Designing a minibinder for a Mesonia adenyltransferase

How can a small protein cover a surface where oily rings lie among charged and polar groups? Shielding the rings from water is favorable, but taking water from their polar neighbors costs energy unless they find new partners. This is the problem posed by a site made of strands and loops on nicotinic acid mononucleotide adenyltransferase from Mesonia.

The target sequence is: MKNLILGTFLLAGITLFAQNTSPDFEQEDTLIRGTFYYEDGAVKQEGTYKDGKLHGQWVMYAPDGSKMAIAHYEKGKKVGLWFYYQDQGLTQINYTDNRVAEVSEWKDRNIVYSQSNN

The starting binder, 71 residues long, is: MEEIVEAFEKFLEDGVEEAEYEVNGKKFSIIKLPPLDDGPYYLAKESDNLYVIYYPNENGKPVLVVKPIKK

Computed backbone of the complex, before any changes:
């Protein structure tokens, strides 16, 4: 017999401090938005579920808050454009129902920013 | 709250991805969410009430959490 039920209330409920590392779930119309955190409270990944399946855009973040990946799901399947941000490049994958339709890879690019002196 | 835990324990014992249970006149629909980096997490519905159910991976103890989802 497991004692799974006995300890939860007395240990967790009494402390009453917010668990910033515990995921948050919120209802948004017909979707459920999930937000997952690193141990220090920074957002690790977020996105939505529809009918208990991954749905819509999901974003994964590095510990410093920069985006590591952008994903898209429909009915739990990988669809559309997926972006993976790497130290020296970007990988883009186009999915159709979990199947890779196309892969594009971009390596170190010089990005020239023009700034207005107003 | 004891009814939802009983339903969830049956859900785990059955080893399915989705099921319905009735406990003391209350009907629960339970679904296992797809795994990401951590988890697993489960959604439970009773009437118009939604809950997330999970085991935290903190401190290595198997502590069950049942948390309402607010609208």
């Amino acid at each position: 017999m497991k004692n799974l039920i006995l300890g939860t209330f007395l240990l967790a409920g009494i402390t009453l401090f917010a668990q910033n590392t515990s995921p948050d779930f919120e209802q948004e119309d017909t979707l459920i938005r999930g937000t997952f955190y690193y141990e220090d409270g920074a957002v690790k990944q977020e996105g939505t579920y529809k009918d208990g399946k991954l749905h819509g855009q999901w974003v994964m973040y590095a510990p410093d808050g920069s985006k590591m990946a952008i994903a898209h799901y429909e009915k739990g399947k990988k669809v559309g454009l997926w972006f993976y941000y790497q130290d020296q490049g970007l990988t883009q994958i186009n999915y159709t129902d979990n199947r890779v339709a196309e892969v594009s890879e971009w390596k170190d690019r010089n990005i020239v920013y023009s700034q207005s002196n107003n | 709250m004891e009814e939802i835990v009983e339903a969830f324990e049956k859900f785990l014992e059955d080893g399915v991805e989705e099921a319905e249970y009735e406990v003391n006149g209350k009907k629960f629909s339970i679904i296992k969410l797809p795994p990401l980096d951590d988890g697993p997490y489960y959604l439970a519905k009773e009437s118009d009430n939604l809950y997330v159910i999970y085991y935290p991976n903190e401190n290595g103890k198997p502590v069950l959490v049942v948390k309402p989802i607010k609208k």

Every structure and outcome here is a computer prediction, with no binding measurements behind it.

At the start, binder I31, L33 and P34 cover a patch formed by target Y49, G52 and L54. Binder L36 and Y41 share target F36, while binder Y41, V52 and I69 gather around target F25. Each trial mutates the template, meaning the best binder so far, and its mutations carry forward only if the variant scores above it.

Q: Binder P34, in a loop, rests against target Y49 and L54. What does P34M do?

A: It scores far above the starting design and becomes the template. The binder shifts, and M34 lies against target K53, L54 and G76, its backbone hydrogen bonding to that of target G52. Binder I31 also reaches target D51, and binder D37 hydrogen bonds to target Q45. Methionine probably helps by offering both a flexible nonpolar chain and the backbone NH that proline lacks.

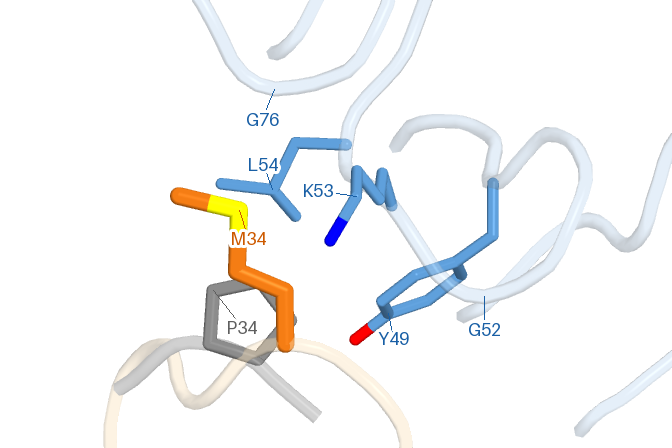
P34M is shown with the old side chain gray, the new one orange, and target Y49, G52, K53, L54 and G76 blue. In every panel, a dashed line is a polar contact in that particular model; the text counts only contacts that most of the models share.

Q: Binder L36 touches target F36, Q45, L54 and W58, while binder D37 and K67 form salt bridges with target K44 and D24, respectively. How do L36D, D37E and K67D fare together?

A: The variant scores far below the template and has no reliable placement. A charge among nonpolar groups and a reversed charge beside target D24 are both plausible causes.

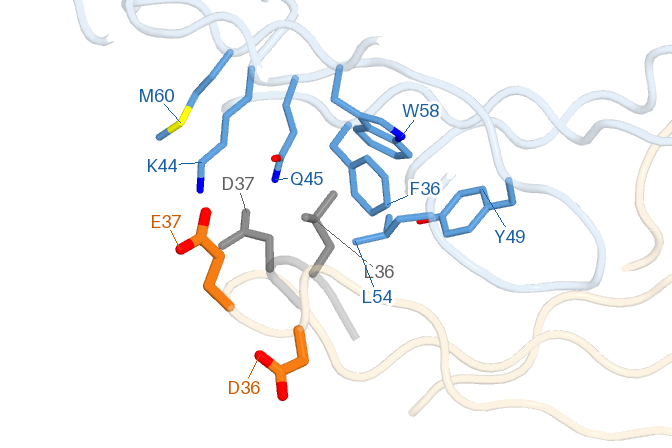
L36D and D37E are shown near target F36, K44, Q45, L54 and W58.

Q: Suppose L36D, at that same largely nonpolar patch, comes with E17S and A19G, at positions lacking steady target contact. What follows?

A: This also scores far below the template, with no dependable pose. Suspicion falls on the shared L36D, although glycine could also loosen the binder's first strand.

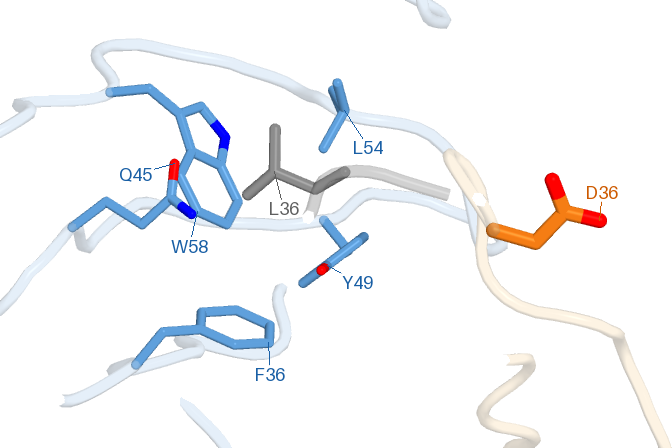
L36D is overlaid on the earlier pose, near target F36, Q45, L54 and W58.

Q: Binder D37 engages target K44 and Q45, binder D38 grazes target F36, and binder Y41 meets target P23, F25 and F36. What about D37L, D38R and Y41I?

A: Together they score far below the template, leaving the pose uncertain. Removing both a salt bridge and an aromatic ring may be responsible.

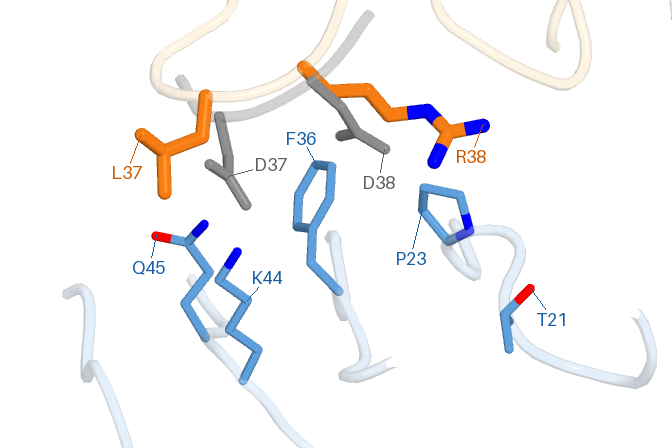
D37L and D38R are overlaid on the earlier pose, near target P23, F36, K44 and Q45.

Q: Binder M34 lies by target G52, K53, L54 and G76, and binder V52, on the fourth strand, touches target F25. How do M34Y and V52Y compare?

A: The pair scores far below the template, and no clear arrangement emerges. Either ring may be too bulky for its space.

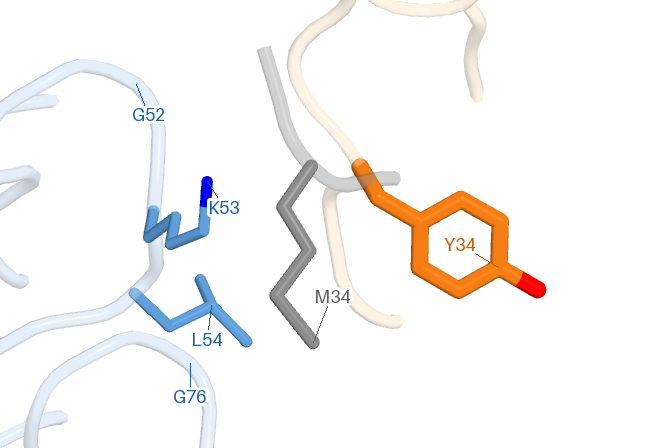
M34Y is shown with target G52, K53, L54 and G76.

Q: Binder loop residue V16 has no steady target contact, while binder L50, on the fourth strand, touches target Q27. What comes of V16K with L50I?

A: The variant scores above the template and replaces it. I50 still meets target Q27, and binder K16 finds no steady partner. In the shifted pose, binder K70 gains contact with target E26 and a backbone hydrogen bond to target F25. Isoleucine's preference for strands may help, but neither mutation is tested alone.

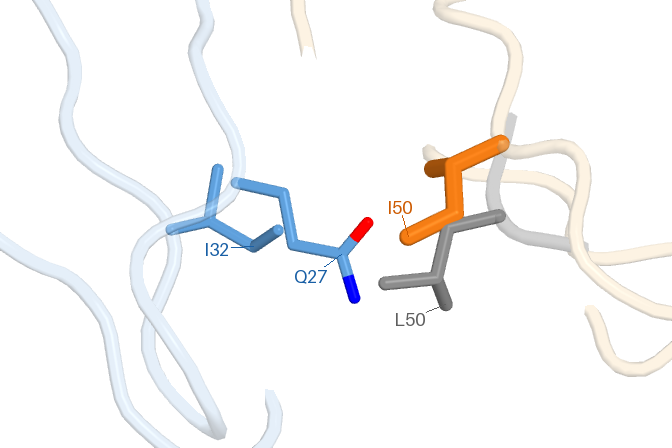
L50I is shown with target Q27 and I32.

Q: Binder E6, in the helix, and V65, on the fifth strand, lack steady target contacts, and the binder's terminal K71 brushes target E26 and Q27. What do E6K, V65K and K71T bring?

A: They score above the template, and all three carry forward. T71 settles against target Q27 as the pose shifts, although binder I69 leaves that residue and binder K70 loses its backbone bond to target F25. The contacts alone do not explain the gain.

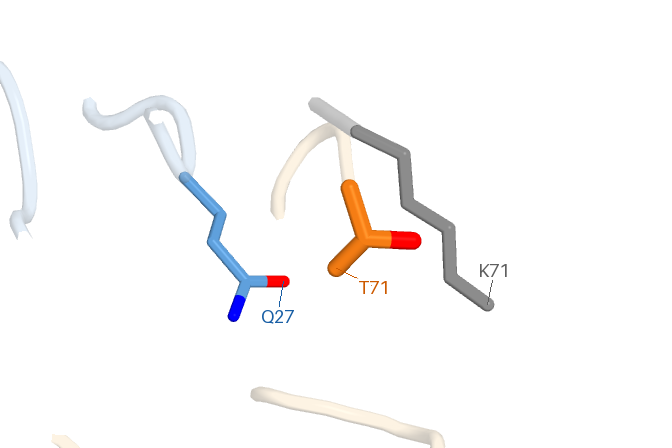
K71T is shown beside target Q27.

Q: Binder L43, on the third strand, touches target I32. Binder K70 lies against target E26 and shares a backbone hydrogen bond with target Q27. Where do L43Y and K70L lead?

A: The result scores far below the template. Y43 still meets target I32, but binder L70 has no steady contact. The pose shifts, separating binder I31, I50 and I69 from target D51, Q27 and E26, respectively. These losses probably outweigh a salt bridge gained between binder K67 and target D24.

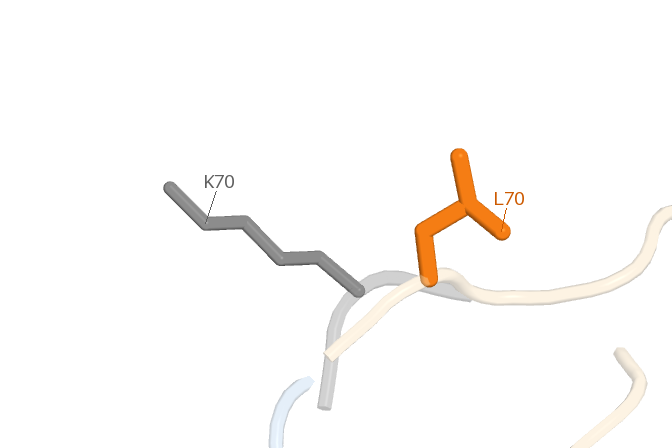
K70L is shown with the old binder overlaid on the new pose and no target residue near enough to draw.

Q: Binder E46, on the third strand, makes no lasting target contact. What is the effect of E46A?

A: It scores about level with the template and is not kept. A46 likewise has no partner, which may explain the indifference, though a few contacts rearrange at the binder's tail.

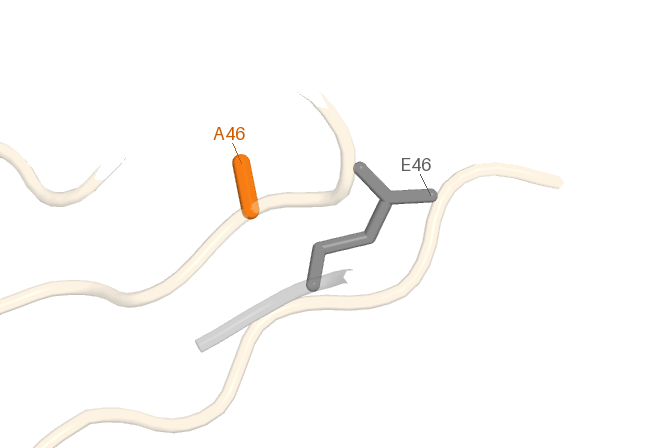
E46A is shown with no target residue near enough to draw.

Q: What happens when binder L43, resting on target I32, is the only residue changed, by L43W?

A: The design scores far below the template. W43 reaches target Q27 as well as I32, but the pose shifts, binder M34 leaves target K53, and binder I69 and K70 leave target E26. As may also happen with tyrosine here, a large ring seems to displace contacts elsewhere.

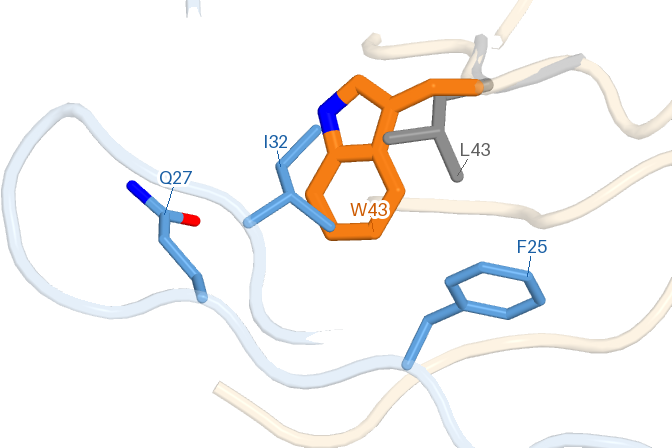
L43W is shown by target F25, Q27 and I32, with the old binder overlaid on the new pose.

Q: Binder M34 hydrogen bonds to target G52, binder Y41 covers target P23, F25 and F36, and binder Y54 skims target S22. How about M34H, Y41R and Y54T?

A: This combination scores far below the template and cannot be placed reliably. More polar side chains at 34 and 41 may suit their nonpolar neighbors poorly.

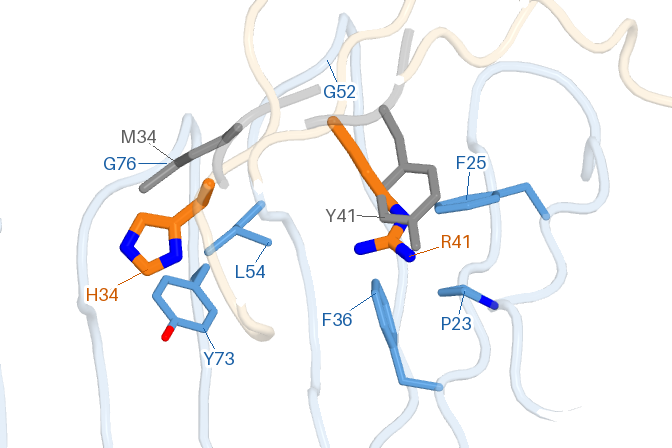
M34H and Y41R are shown with target P23, F25, F36, G52 and L54.

Q: Binder K32 and D38 lightly touch target G52 and F36, respectively, and binder I50 meets target Q27. What do K32M, D38M and I50M do?

A: The three methionines score far below the template, with the pose unresolved. The old contacts point to no single cause.

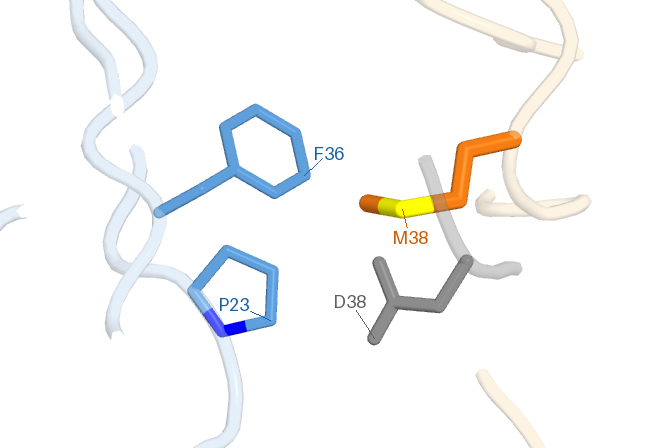
D38M is overlaid on the earlier pose, near target P23 and F36.

Q: Binder M34 and L36 both touch target L54, and binder I69 lies against target F25 and E26. What follows from M34D, L36D and I69L?

A: The variant scores far below the template and lacks a trustworthy pose. The likely cost is stripping water from two carboxylates at a nonpolar surface, though I69L may contribute.

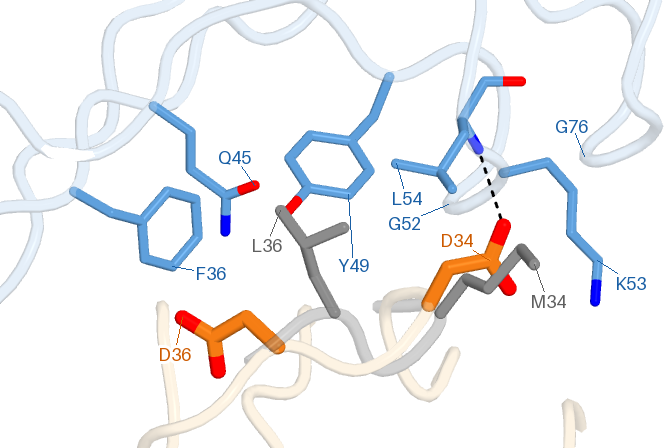
M34D and L36D are shown with target F36, Y49, G52, K53 and L54.

Q: Binder L33 touches target F25, Y49 and G52, and binder L36 touches target F36, L54 and W58. How do L33Q and L36F fare?

A: They score far below the template. Q33 hydrogen bonds to the backbone of target G52, while the new phenylalanine spreads over a patch including target W58, M60 and W82. In this shifted pose, binder M34 loses its backbone bond to target G52. The new packing apparently cannot replace the original fit.

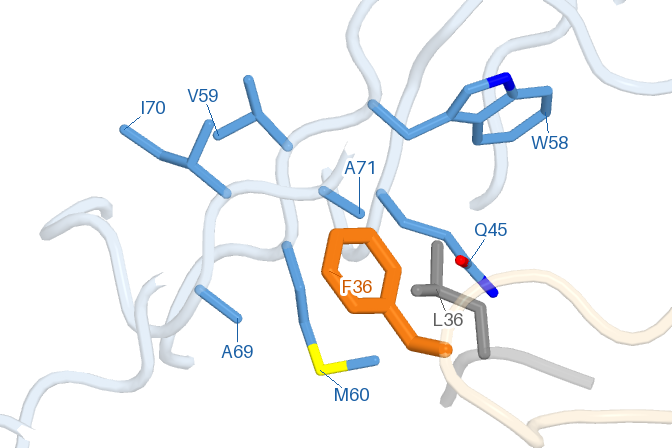
L36F is shown by target Q45, W58, V59 and M60, with the old binder overlaid on the new pose.

Q: Binder Y41 sits in a loop against target P23, F25 and F36. What does Y41H do alone?

A: It scores far below the template. H41 keeps target P23 and F25 but loses target F36. The smaller, more polar ring seems unable to span the patch that tyrosine covers.

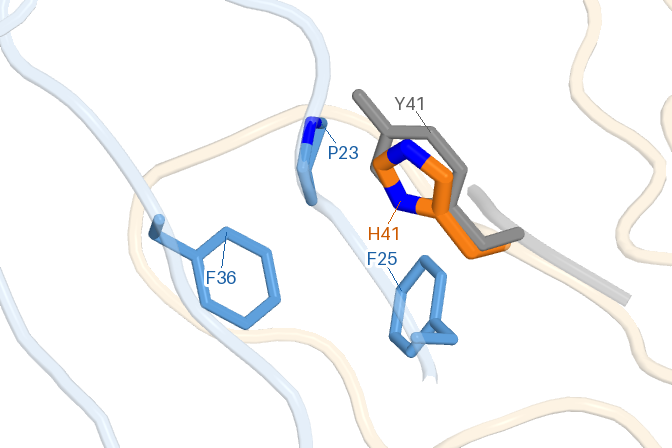
Y41H is shown with target P23, F25 and F36.

Q: In the binder's tail, I69 meets target F25 and E26. What about I69F?

A: Phenylalanine scores far below the template. It keeps both partners and adds target Q27 and I32, and binder K67 hydrogen bonds to target S22. However, binder M34, I50 and K70 lose their packing against target K53, Q27 and E26, respectively. The ring may gain its contacts at the expense of others.

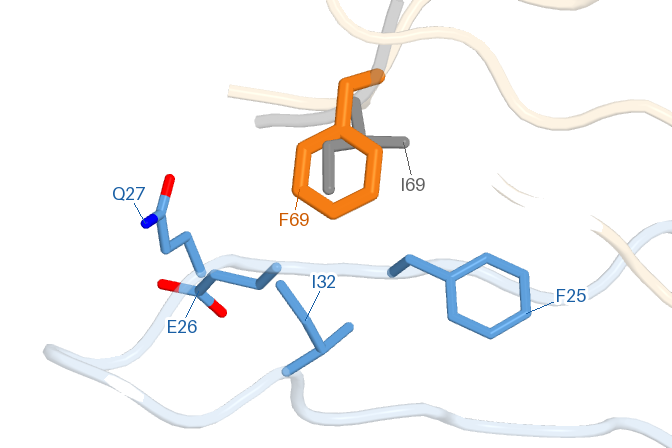
I69F is shown with target F25, E26, Q27 and I32.

Q: Binder L36 and Y41 both lean on target F36. What results from L36F with Y41R?

A: The pair scores far below the template, and no convincing pose appears. Extra bulk at 36, charge at 41, or both may disrupt the packing around that shared ring.

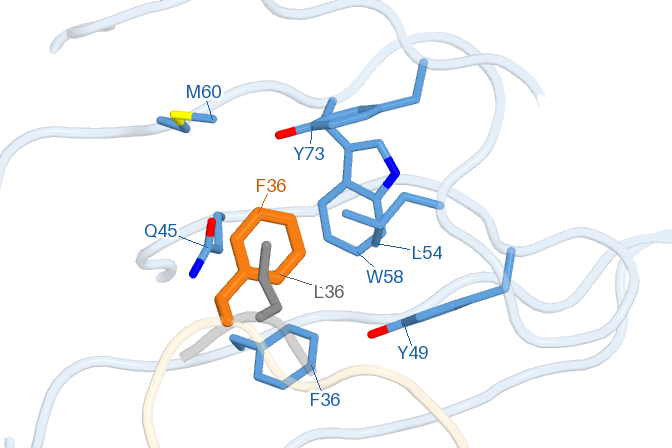
L36F is overlaid on the earlier pose, near target F36, Y49, L54 and W58.

Q: Binder I31 touches target D51 and G52, while binder L33 and I69 both reach target F25. Where do I31N, L33S and I69L lead?

A: This design scores far below the template and adopts a different pose. N31 hydrogen bonds to the backbone of target G52, binder S33 makes a backbone hydrogen bond to target Y49, and binder L69 meets target F25 and I32. The new bonds probably fail to repay the lost nonpolar packing.

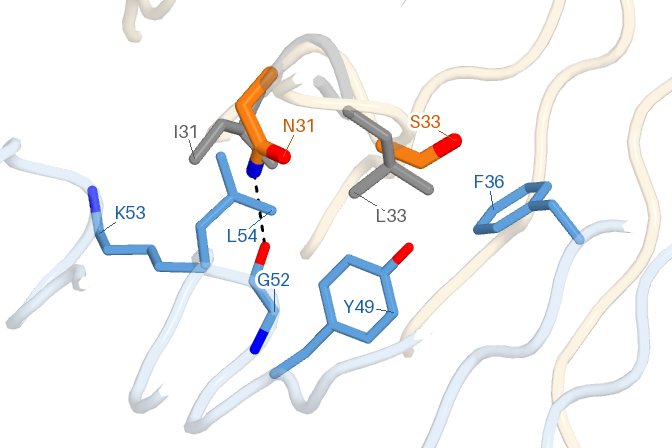
I31N and L33S are shown by target Y49, G52 and L54, with the old binder overlaid on the new pose.

Q: Binder L36 and Y41 adjoin target F36, and binder K70 runs along target E26 and Q27. How do L36Y, Y41L and K70N compare?

A: They score far below the template, with no reliable placement. Swapping leucine and tyrosine preserves the loop's composition but may spoil its shape, and K70N could share the blame.

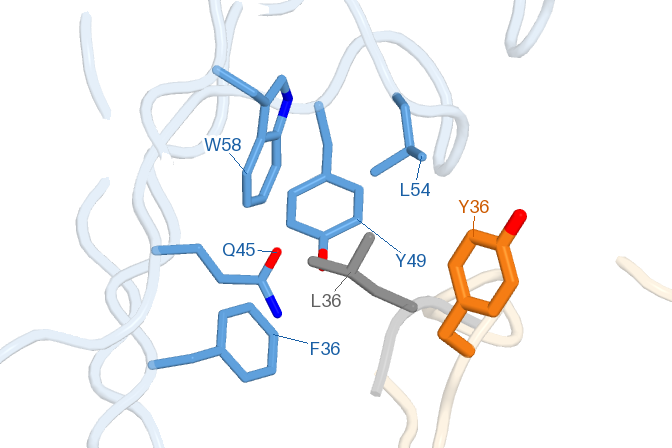
L36Y is overlaid on the earlier pose, near target F36, Q45, L54 and W58.

The best design carries E6K, V16K, P34M, L50I, V65K and K71T. It scores far above the start, and its interface is predicted with confidence.

Its sequence is: MEEIVKAFEKFLEDGKEEAEYEVNGKKFSIIKLMPLDDGPYYLAKESDNIYVIYYPNENGKPVLKVKPIKT

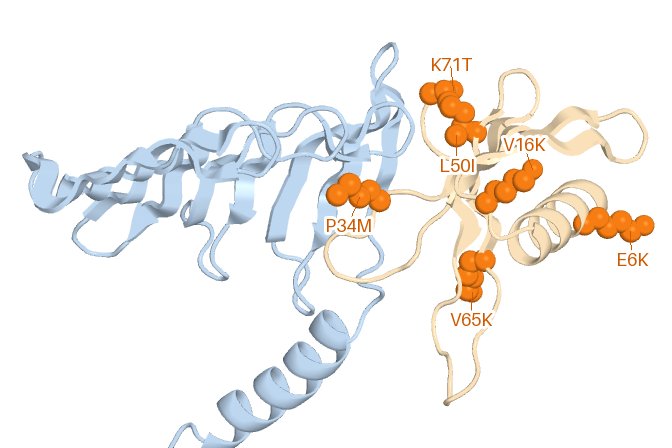
The final complex shows the target in pale blue, the binder in pale orange, and side chains changed from the start as orange spheres.

What, then, does this target want? The predictions favor nonpolar, nonaromatic side chains at binder positions 31, 33, 34 and 36, covering the surface around target Y49, G52, L54 and W58. The clearest gain is methionine at 34, which combines packing with a backbone hydrogen bond. They also favor tyrosine at 41, spanning target P23, F25 and F36. Binder D37 keeps a salt bridge to target K44, though its value is never tested alone.

Around target F25, E26, Q27 and I32, the favored design uses the binder's compact, branched L43, I50, V52 and I69, with its K70 supplying a backbone hydrogen bond and its T71 resting on target Q27.

The predictions argue most directly against large rings at binder positions 43 and 69 and histidine at 41. Less directly, because those mutations come in groups, they discourage charges or rings at 34 and 36 and polar residues at 31 and 33. A side chain that touches more of this target can still score below the template, so judge each mutation by what happens across the whole modelled interface.